# Mutating a nanobody against a bacterial phosphohistidine phosphatase

The target was a bacterial phosphohistidine phosphatase.

Target sequence: MDSYLILLRHAETQIGFRDHDRKLTKKGKSEGKKVAELLVNKYQNLRAISSTSKRTMQTSKFITDLLPGLKIDYLKELYLASSREMLDIIYEYSTYNKNIVCIGHNPGIHHLSLSLIKKSQIPQDLEIIKNKFPTSAMAVIKISENNWKNIYSNNNKLIEFIT

Starting nanobody, numbered sequentially along its chain: QVQLQESGGGLEQPGGSLRLSCATSGVTISDYFMGWYRQAPGKQRELVATFFNADSTDYADFVEGRFTISRDNAKNTVYLQMNGLRPEDTAVYYCHALPVDFGNLGGDEYWGQGTQVTVSS

Modelled complex:
Amino acid sequence: MDSYLILLRHAETQIGFRDHDRKLTKKGKSEGKKVAELLVNKYQNLRAISSTSKRTMQTSKFITDLLPGLKIDYLKELYLASSREMLDIIYEYSTYNKNIVCIGHNPGIHHLSLSLIKKSQIPQDLEIIKNKFPTSAMAVIKISENNWKNIYSNNNKLIEFIT
Amino acid sequence: QVQLQESGGGLEQPGGSLRLSCATSGVTISDYFMGWYRQAPGKQRELVATFFNADSTDYADFVEGRFTISRDNAKNTVYLQMNGLRPEDTAVYYCHALPVDFGNLGGDEYWGQGTQVTVSS
Repeated sequence: MDSYLILLRHAETQIGFRDHDRKLTKKGKSEGKKVAELLVNKYQNLRAISSTSKRTMQTSKFITDLLPGLKIDYLKELYLASSREMLDIIYEYSTYNKNIVCIGHNPGIHHLSLSLIKKSQIPQDLEIIKNKFPTSAMAVIKISENNWKNIYSNNNKLIEFIT
Repeated sequence: QVQLQESGGGLEQPGGSLRLSCATSGVTISDYFMGWYRQAPGKQRELVATFFNADSTDYADFVEGRFTISRDNAKNTVYLQMNGLRPEDTAVYYCHALPVDFGNLGGDEYWGQGTQVTVSS
């Protein structure tokens, strides 16, 4: 059974004075619902972790609206985390036969996706992700040999990049 | 072994310019996502600018086109040209190196000690 790491950047967010508290735009809510539907329809056995910011909590709620039994671990340490901090947390939450969804922020989530992948199932997706990781985008990464210890290697495969 | 040394900070007036430099040793900067972050008193460290491939960069929204990140691979040095400085840009600016390939480079990220930029109000 394949082990997937799913990196989801929060949806489009309003301008505001307190960054942690900025809310999604109307467009962000629409795009967030769409990517949550794609995620839930295509990937099973999820474990979800998220930053504590309002925008990541709002984005992750579209997932739990579709999977009410899914518990999301909200972690302060994921708020604006670097890719290395994010990777360490992902590994800490990894479990055999579970796919991990991480809802987070740029540049950490973009850098992480680039550091983990060597090849892509869909060549066009590799070119897109090398240049941008927009809001509501989702990268699905297959973990090498289905072993979460391998997450620290640049030997994982990009299965798809949904923008 | 790995050292990131920032320089070029200082006191400036609003609308002024500064050029920050990050001299590196112990790394080849083309093997890293090089970037600049800043931290003002009482705030979290935040992105200013970063590379995410050889010619592509990302900037925080507050930069508003005023700052430019660049690098000279032959000198193993990264720069931040800061124009149109505002009092809100007052912070310690940090150089950051994150390996593009965790498997080959050990996954460690590196930070400089920082250089103070102060813009008078």

All structures and binding outcomes here were computed, and none was checked by experiment.

## Trial 1: F52Y, G106L and E109T

Combining F52Y in CDR2 with G106L and E109T in CDR3 gave a much poorer predicted binder than the starting design. F52 had rested against the target's H110 and N131, while G106 had no regular partner. E109 had hydrogen-bonded to target S82 and touched R84, despite lying near the like-charged E85. The variant could not be placed reliably on the target, so no single mutation could be blamed.

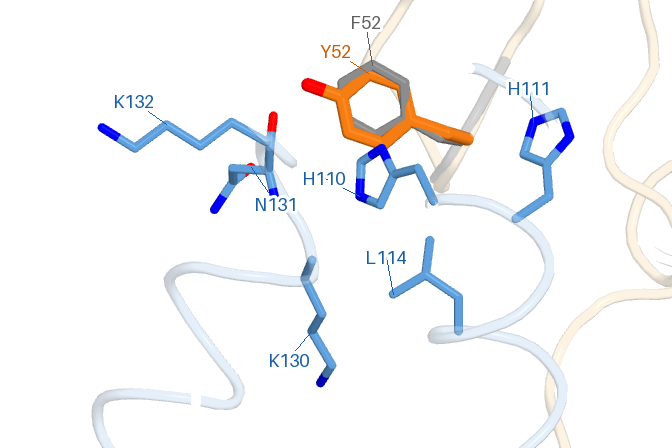
F52Y near target H110 and N131, with the variant overlaid on the earlier pose, the old side chain in gray, the new one in orange and target residues in blue. The close-ups each come from a single predicted structure, whose polar contacts are dashed; only those that persist from model to model count as bonds in the text.

## Trial 2: G107D

G107D, in CDR3, came out far behind in the prediction. The glycine backbone had hydrogen-bonded to the target's R84, and with aspartate no dependable binding pose emerged. An acid beside an arginine can look attractive, but this stretch of loop may have needed glycine's small size or backbone freedom.

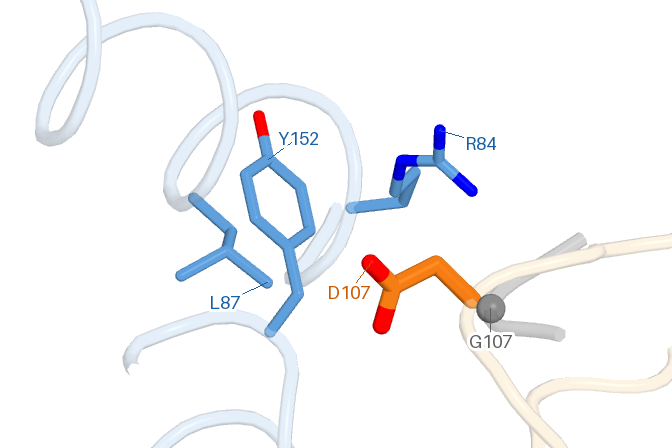
G107D beside target R84, L87 and Y152, with the variant overlaid on the earlier pose.

## Trial 3: F52I

F52I made a better predicted binder and became the incumbent, the design to beat. Isoleucine kept the contact with target H110 but gave up that with N131, and in CDR3 the backbone of V100 gained a hydrogen bond to target S115. A smaller hydrophobic side chain may have let the nanobody settle more comfortably against the target's helices.

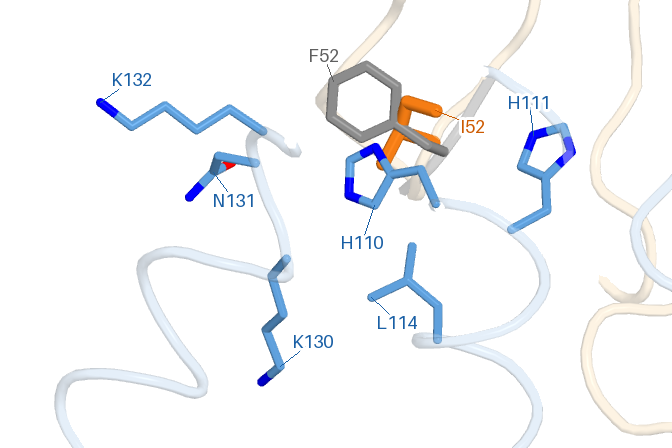
F52I with target H110, H111, L114 and N131.

## Trial 4: D101S and F102L

With D101S and F102L in CDR3, the design was expected to be a weaker binder than the incumbent. D101 had leaned on target N154, which serine only grazed. F102 had covered target R84, L87 and S115, whereas leucine retained just S115, and the binder's G107 lost its backbone hydrogen bond to R84. Leucine probably filled less of this site than the ring, though the serine may have shared the blame.

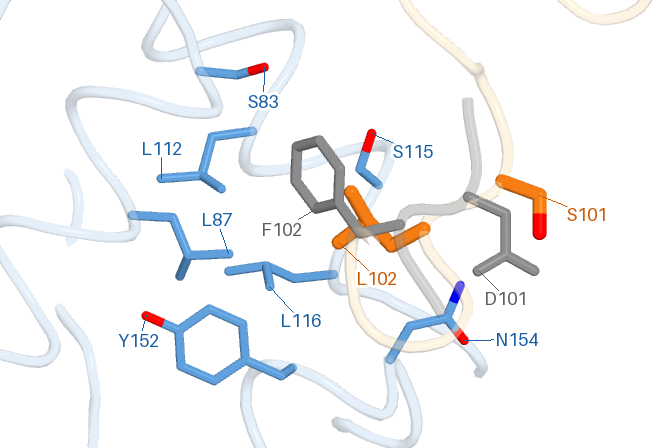
F102L and D101S near target L87, S115 and N154.

## Trial 5: F102S

F102S alone produced a far poorer predicted binder. The ring that had lain against target R84, L87 and S115 was gone, and the model found no convincing placement for the variant. This suggested that F102 was an anchor whose broad nonpolar surface a small polar group could not replace.

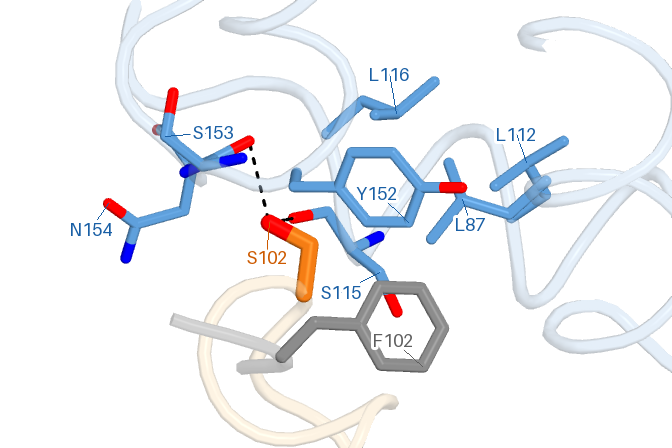
F102S among target L87, L112, S115 and L116.

## Trial 6: A54E and V100I

A54E in CDR2 and V100I in CDR3 came out ahead in the prediction, and both joined F52I in the incumbent. Position 54 had no lasting contact with the target before or after, and I100 made the same backbone hydrogen bond to target S115 as valine. The contacts neither explained the gain nor showed which mutation supplied it.

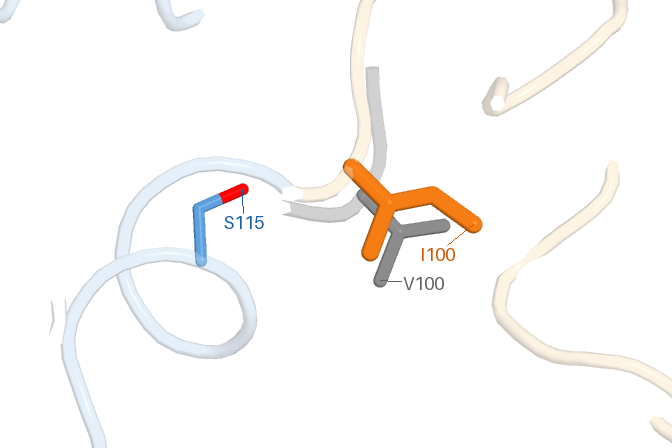
V100I beside target S115.

## Trial 7: F102E and E109D

The CDR3 pair F102E and E109D was expected to bind much more weakly. In the incumbent, F102 sat against target S83, R84, L87 and S115, and E109 hydrogen-bonded to target S82. The variant had no trustworthy pose. Putting a charge against a partly nonpolar site was a likely cost, although shortening the side chain at 109 could also have mattered.

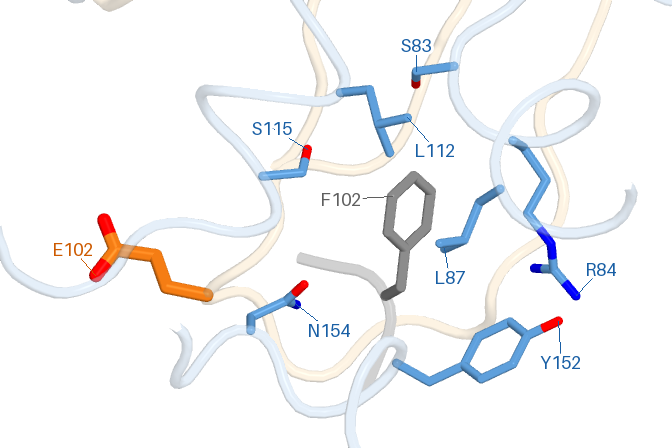
F102E near target S83, R84, L87 and S115, with the variant overlaid on the earlier pose.

## Trial 8: L98E and G103S

L98E and G103S, both in CDR3, finished about level with the incumbent in the prediction and were not adopted at this point. L98 had touched only target H111. Glutamate lay against S82, S83 and H111, hydrogen-bonding to H111 and to both the side chain and backbone of S83. Position 103 stayed on the fringe near target Y152, and the binder's F102 gained contact with target L112. The new bonds may only have repaid the cost of taking a carboxylate out of water.

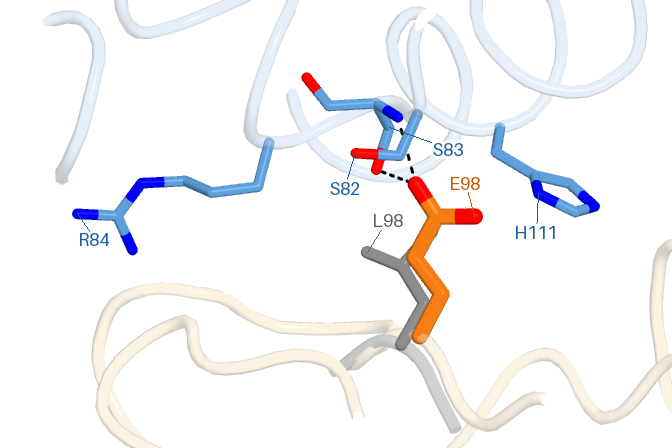
L98E with target S82, S83, R84 and H111.

## Trial 9: L105W and G106Q

Introducing L105W and G106Q into CDR3 yielded a poorer predicted binder. L105 had made no consistent contact, and tryptophan merely brushed target R84, while position 106 lost its own faint contact with that arginine. The binder's F102 again reached target L112, which was not enough. The larger side chains found little to hold, and losing a glycine may have strained the loop.

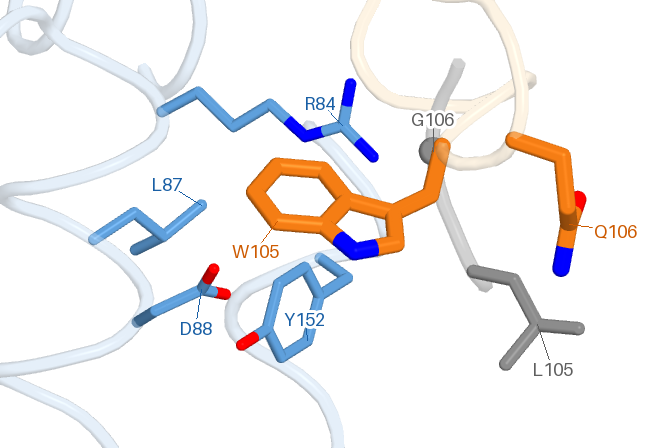
L105W and G106Q near target R84, L87 and Y152.

## Trial 10: D101L and F102N

D101L with F102N fell far behind in the prediction. The hydrogen bond from D101 to target N154 gave way to a glancing touch. Asparagine at 102 left the site formed by target S83, R84, L87 and S115 and lay against N154 instead. The binder's I100 and E109 also lost their hydrogen bonds to target S115 and S82, suggesting that CDR3 had shifted without its anchor.

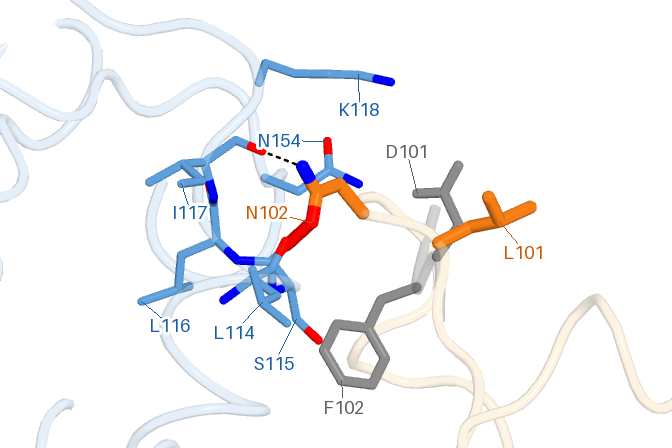
F102N and D101L near target S115, L116 and N154, with the old binder overlaid on the new pose.

## Trial 11: I52D and F102E

A much weaker binder was expected from I52D in CDR2 together with F102E in CDR3. Acids replaced both the isoleucine against target H110 and the ring against target S83, R84, L87 and S115, and no reliable pose remained. Either swap could have been costly, since charged groups give up favorable hydration when they enter a close-fitting interface.

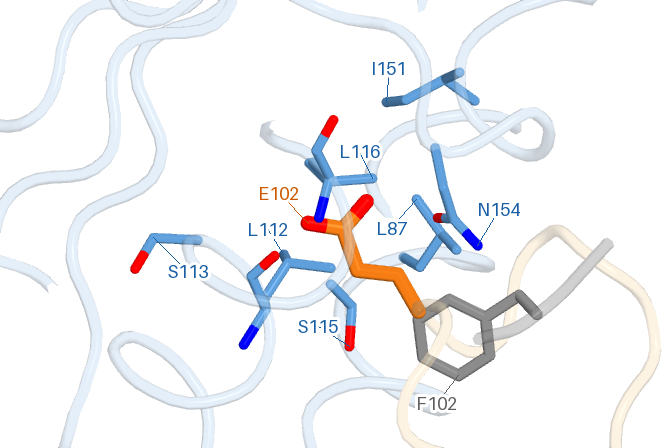
F102E near target L87, L112, S115 and L116, with the variant overlaid on the earlier pose.

## Trial 12: F33Q and N104L

F33Q in CDR1 and N104L in CDR3 made a far poorer predicted binder. F33 had pressed against target H111 and L114, whereas N104 had no stable partner. The variant's position on the target was uncertain. Losing the aromatic contact seemed the likelier cause, but the two mutations were not tested separately.

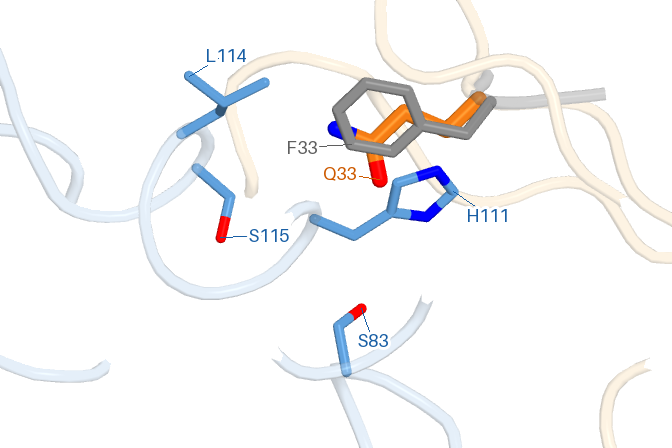
F33Q near target H111, L114 and S115.

## Trial 13: I52T, G103N and G106L

The prediction put I52T in CDR2, with G103N and G106L in CDR3, far behind the incumbent. Threonine kept target H110, added L114 and hydrogen-bonded to the backbone of K130. The binder's S56 and D58 also gained hydrogen bonds, to target N131 and H110.

In CDR3, positions 103 and 106 remained marginal. F102 exchanged target R84 for L112, and E109 lost its bond to target S82 while moving away from E85. The gains around CDR2 apparently could not offset a disturbed CDR3.

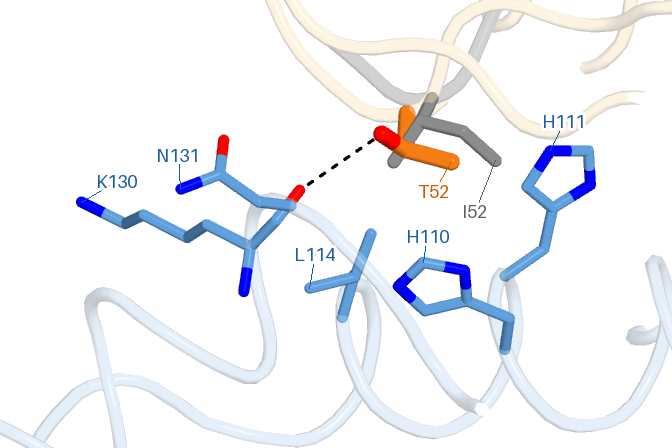
I52T with target H110, L114 and K130.

## Trial 14: F33Y and F102W

Enlarging two aromatics, through F33Y in CDR1 and F102W in CDR3, gave a much poorer predicted binder. Tyrosine kept target H111 but lost L114, while tryptophan touched the same target residues as F102. The binder's S56 gained a hydrogen bond to target N131, but T50, I100 and D101 lost theirs to H111, S115 and N154. One or both larger side chains may have pushed neighboring residues out of position.

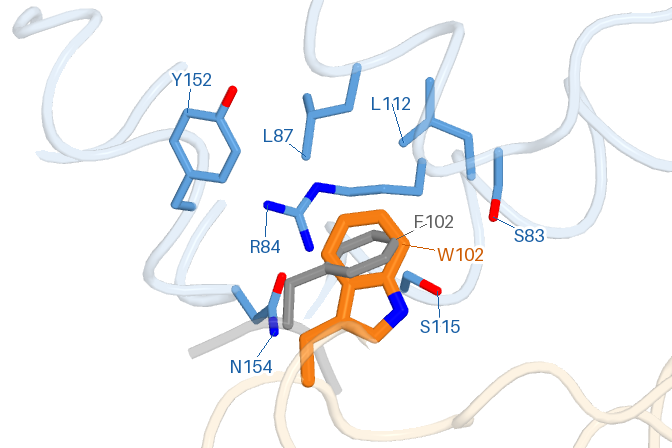
F102W against target S83, R84, L87 and S115.

## Trial 15: T50Y and I100Q

T50Y in CDR2 plus I100Q in CDR3 was expected to be a far weaker binder. Like threonine, tyrosine touched target P107 and H111, but its hydrogen bond went to H110 instead of H111. Q100 lost the backbone bond to target S115 and only skimmed L114 and S115. New contacts from the binder's I52 and S56 to target N131 hinted at a shifted, less favorable fit.

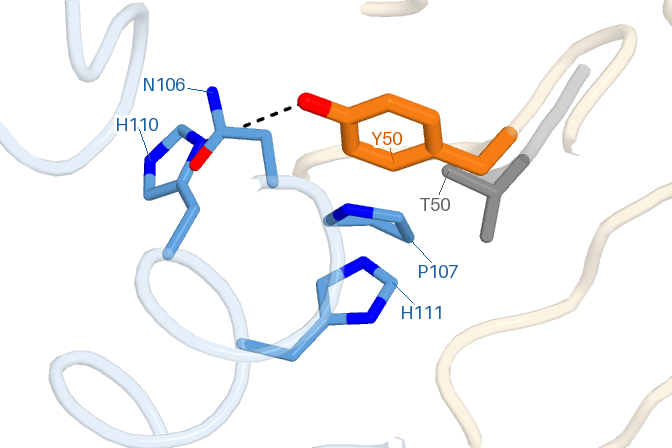
T50Y beside target P107, H110 and H111.

## Trial 16: L98E, G103S and D108A

The CDR3 mutations L98E, G103S and D108A came out ahead in the prediction, and all were kept. E98 rebuilt its hydrogen bonds to target S83 and H111, and S103 had no persistent contact. The binder's F102 reached target L112, and the backbone of G106 gained a hydrogen bond to target R84.

Because L98E and G103S alone had tied in trial 8, D108A made the difference in this background. D108 had formed a salt bridge with target R84 in the starting design, but had no regular partner in the incumbent, and neither did alanine. Removing an idle charge may have helped the loop settle around the newly acidic position 98.

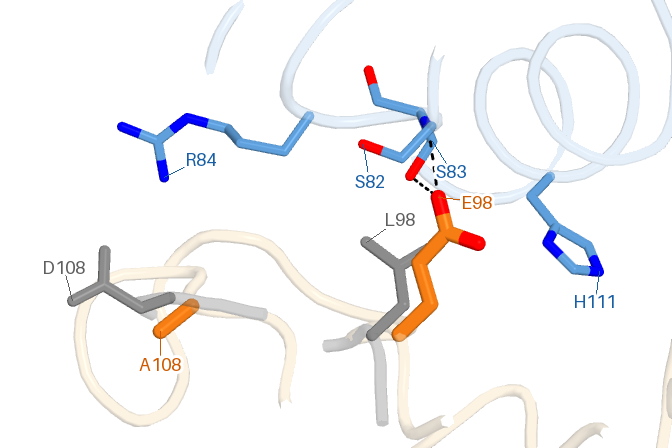
L98E and D108A near target S82, S83, R84 and H111.

## The final design

The best design overall came from trial 16 and carried F52I, A54E, L98E, V100I, G103S and D108A. It was a far better predicted binder than the starting nanobody, with a confidently modelled interface.

Final sequence: QVQLQESGGGLEQPGGSLRLSCATSGVTISDYFMGWYRQAPGKQRELVATFINEDSTDYADFVEGRFTISRDNAKNTVYLQMNGLRPEDTAVYYCHAEPIDFSNLGGAEYWGQGTQVTVSS

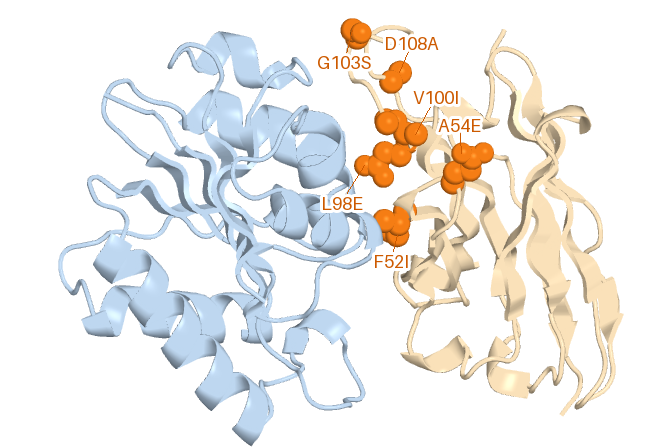
The final complex, with the target in pale blue, the binder in pale orange and side chains that differ from the start as orange spheres.

## What this target wants from a binder

The predictions favored phenylalanine at binder position 102, against target S83, R84, L87, L112 and S115. Every variant that replaced it fell behind, though only serine was tested alone. They also favored isoleucine over phenylalanine at 52, beside target H110. Less directly, they supported keeping F33 against target H111 and L114, and the small T50 hydrogen-bonded to H111.

In CDR3, the favored arrangement had backbone hydrogen bonds from I100 to target S115 and from G106 and G107 to R84, with E109 bonded to S82. Glutamate at 98 suited target S83 and H111, but its design pulled ahead only with alanine at 108. The binder's Q44, L47, F51 and N53 contacted target Y79, P107, H111 and K130, respectively, but were never varied.

The predictions argued against polar or charged replacements for the hydrophobic contacts, larger rings at 33, 50 or 102, and side chains at glycines 106 and 107, although much of that evidence came from combined mutations. Extra hydrogen bonds around CDR2 did not rescue designs that loosened CDR3's modelled hold on the target.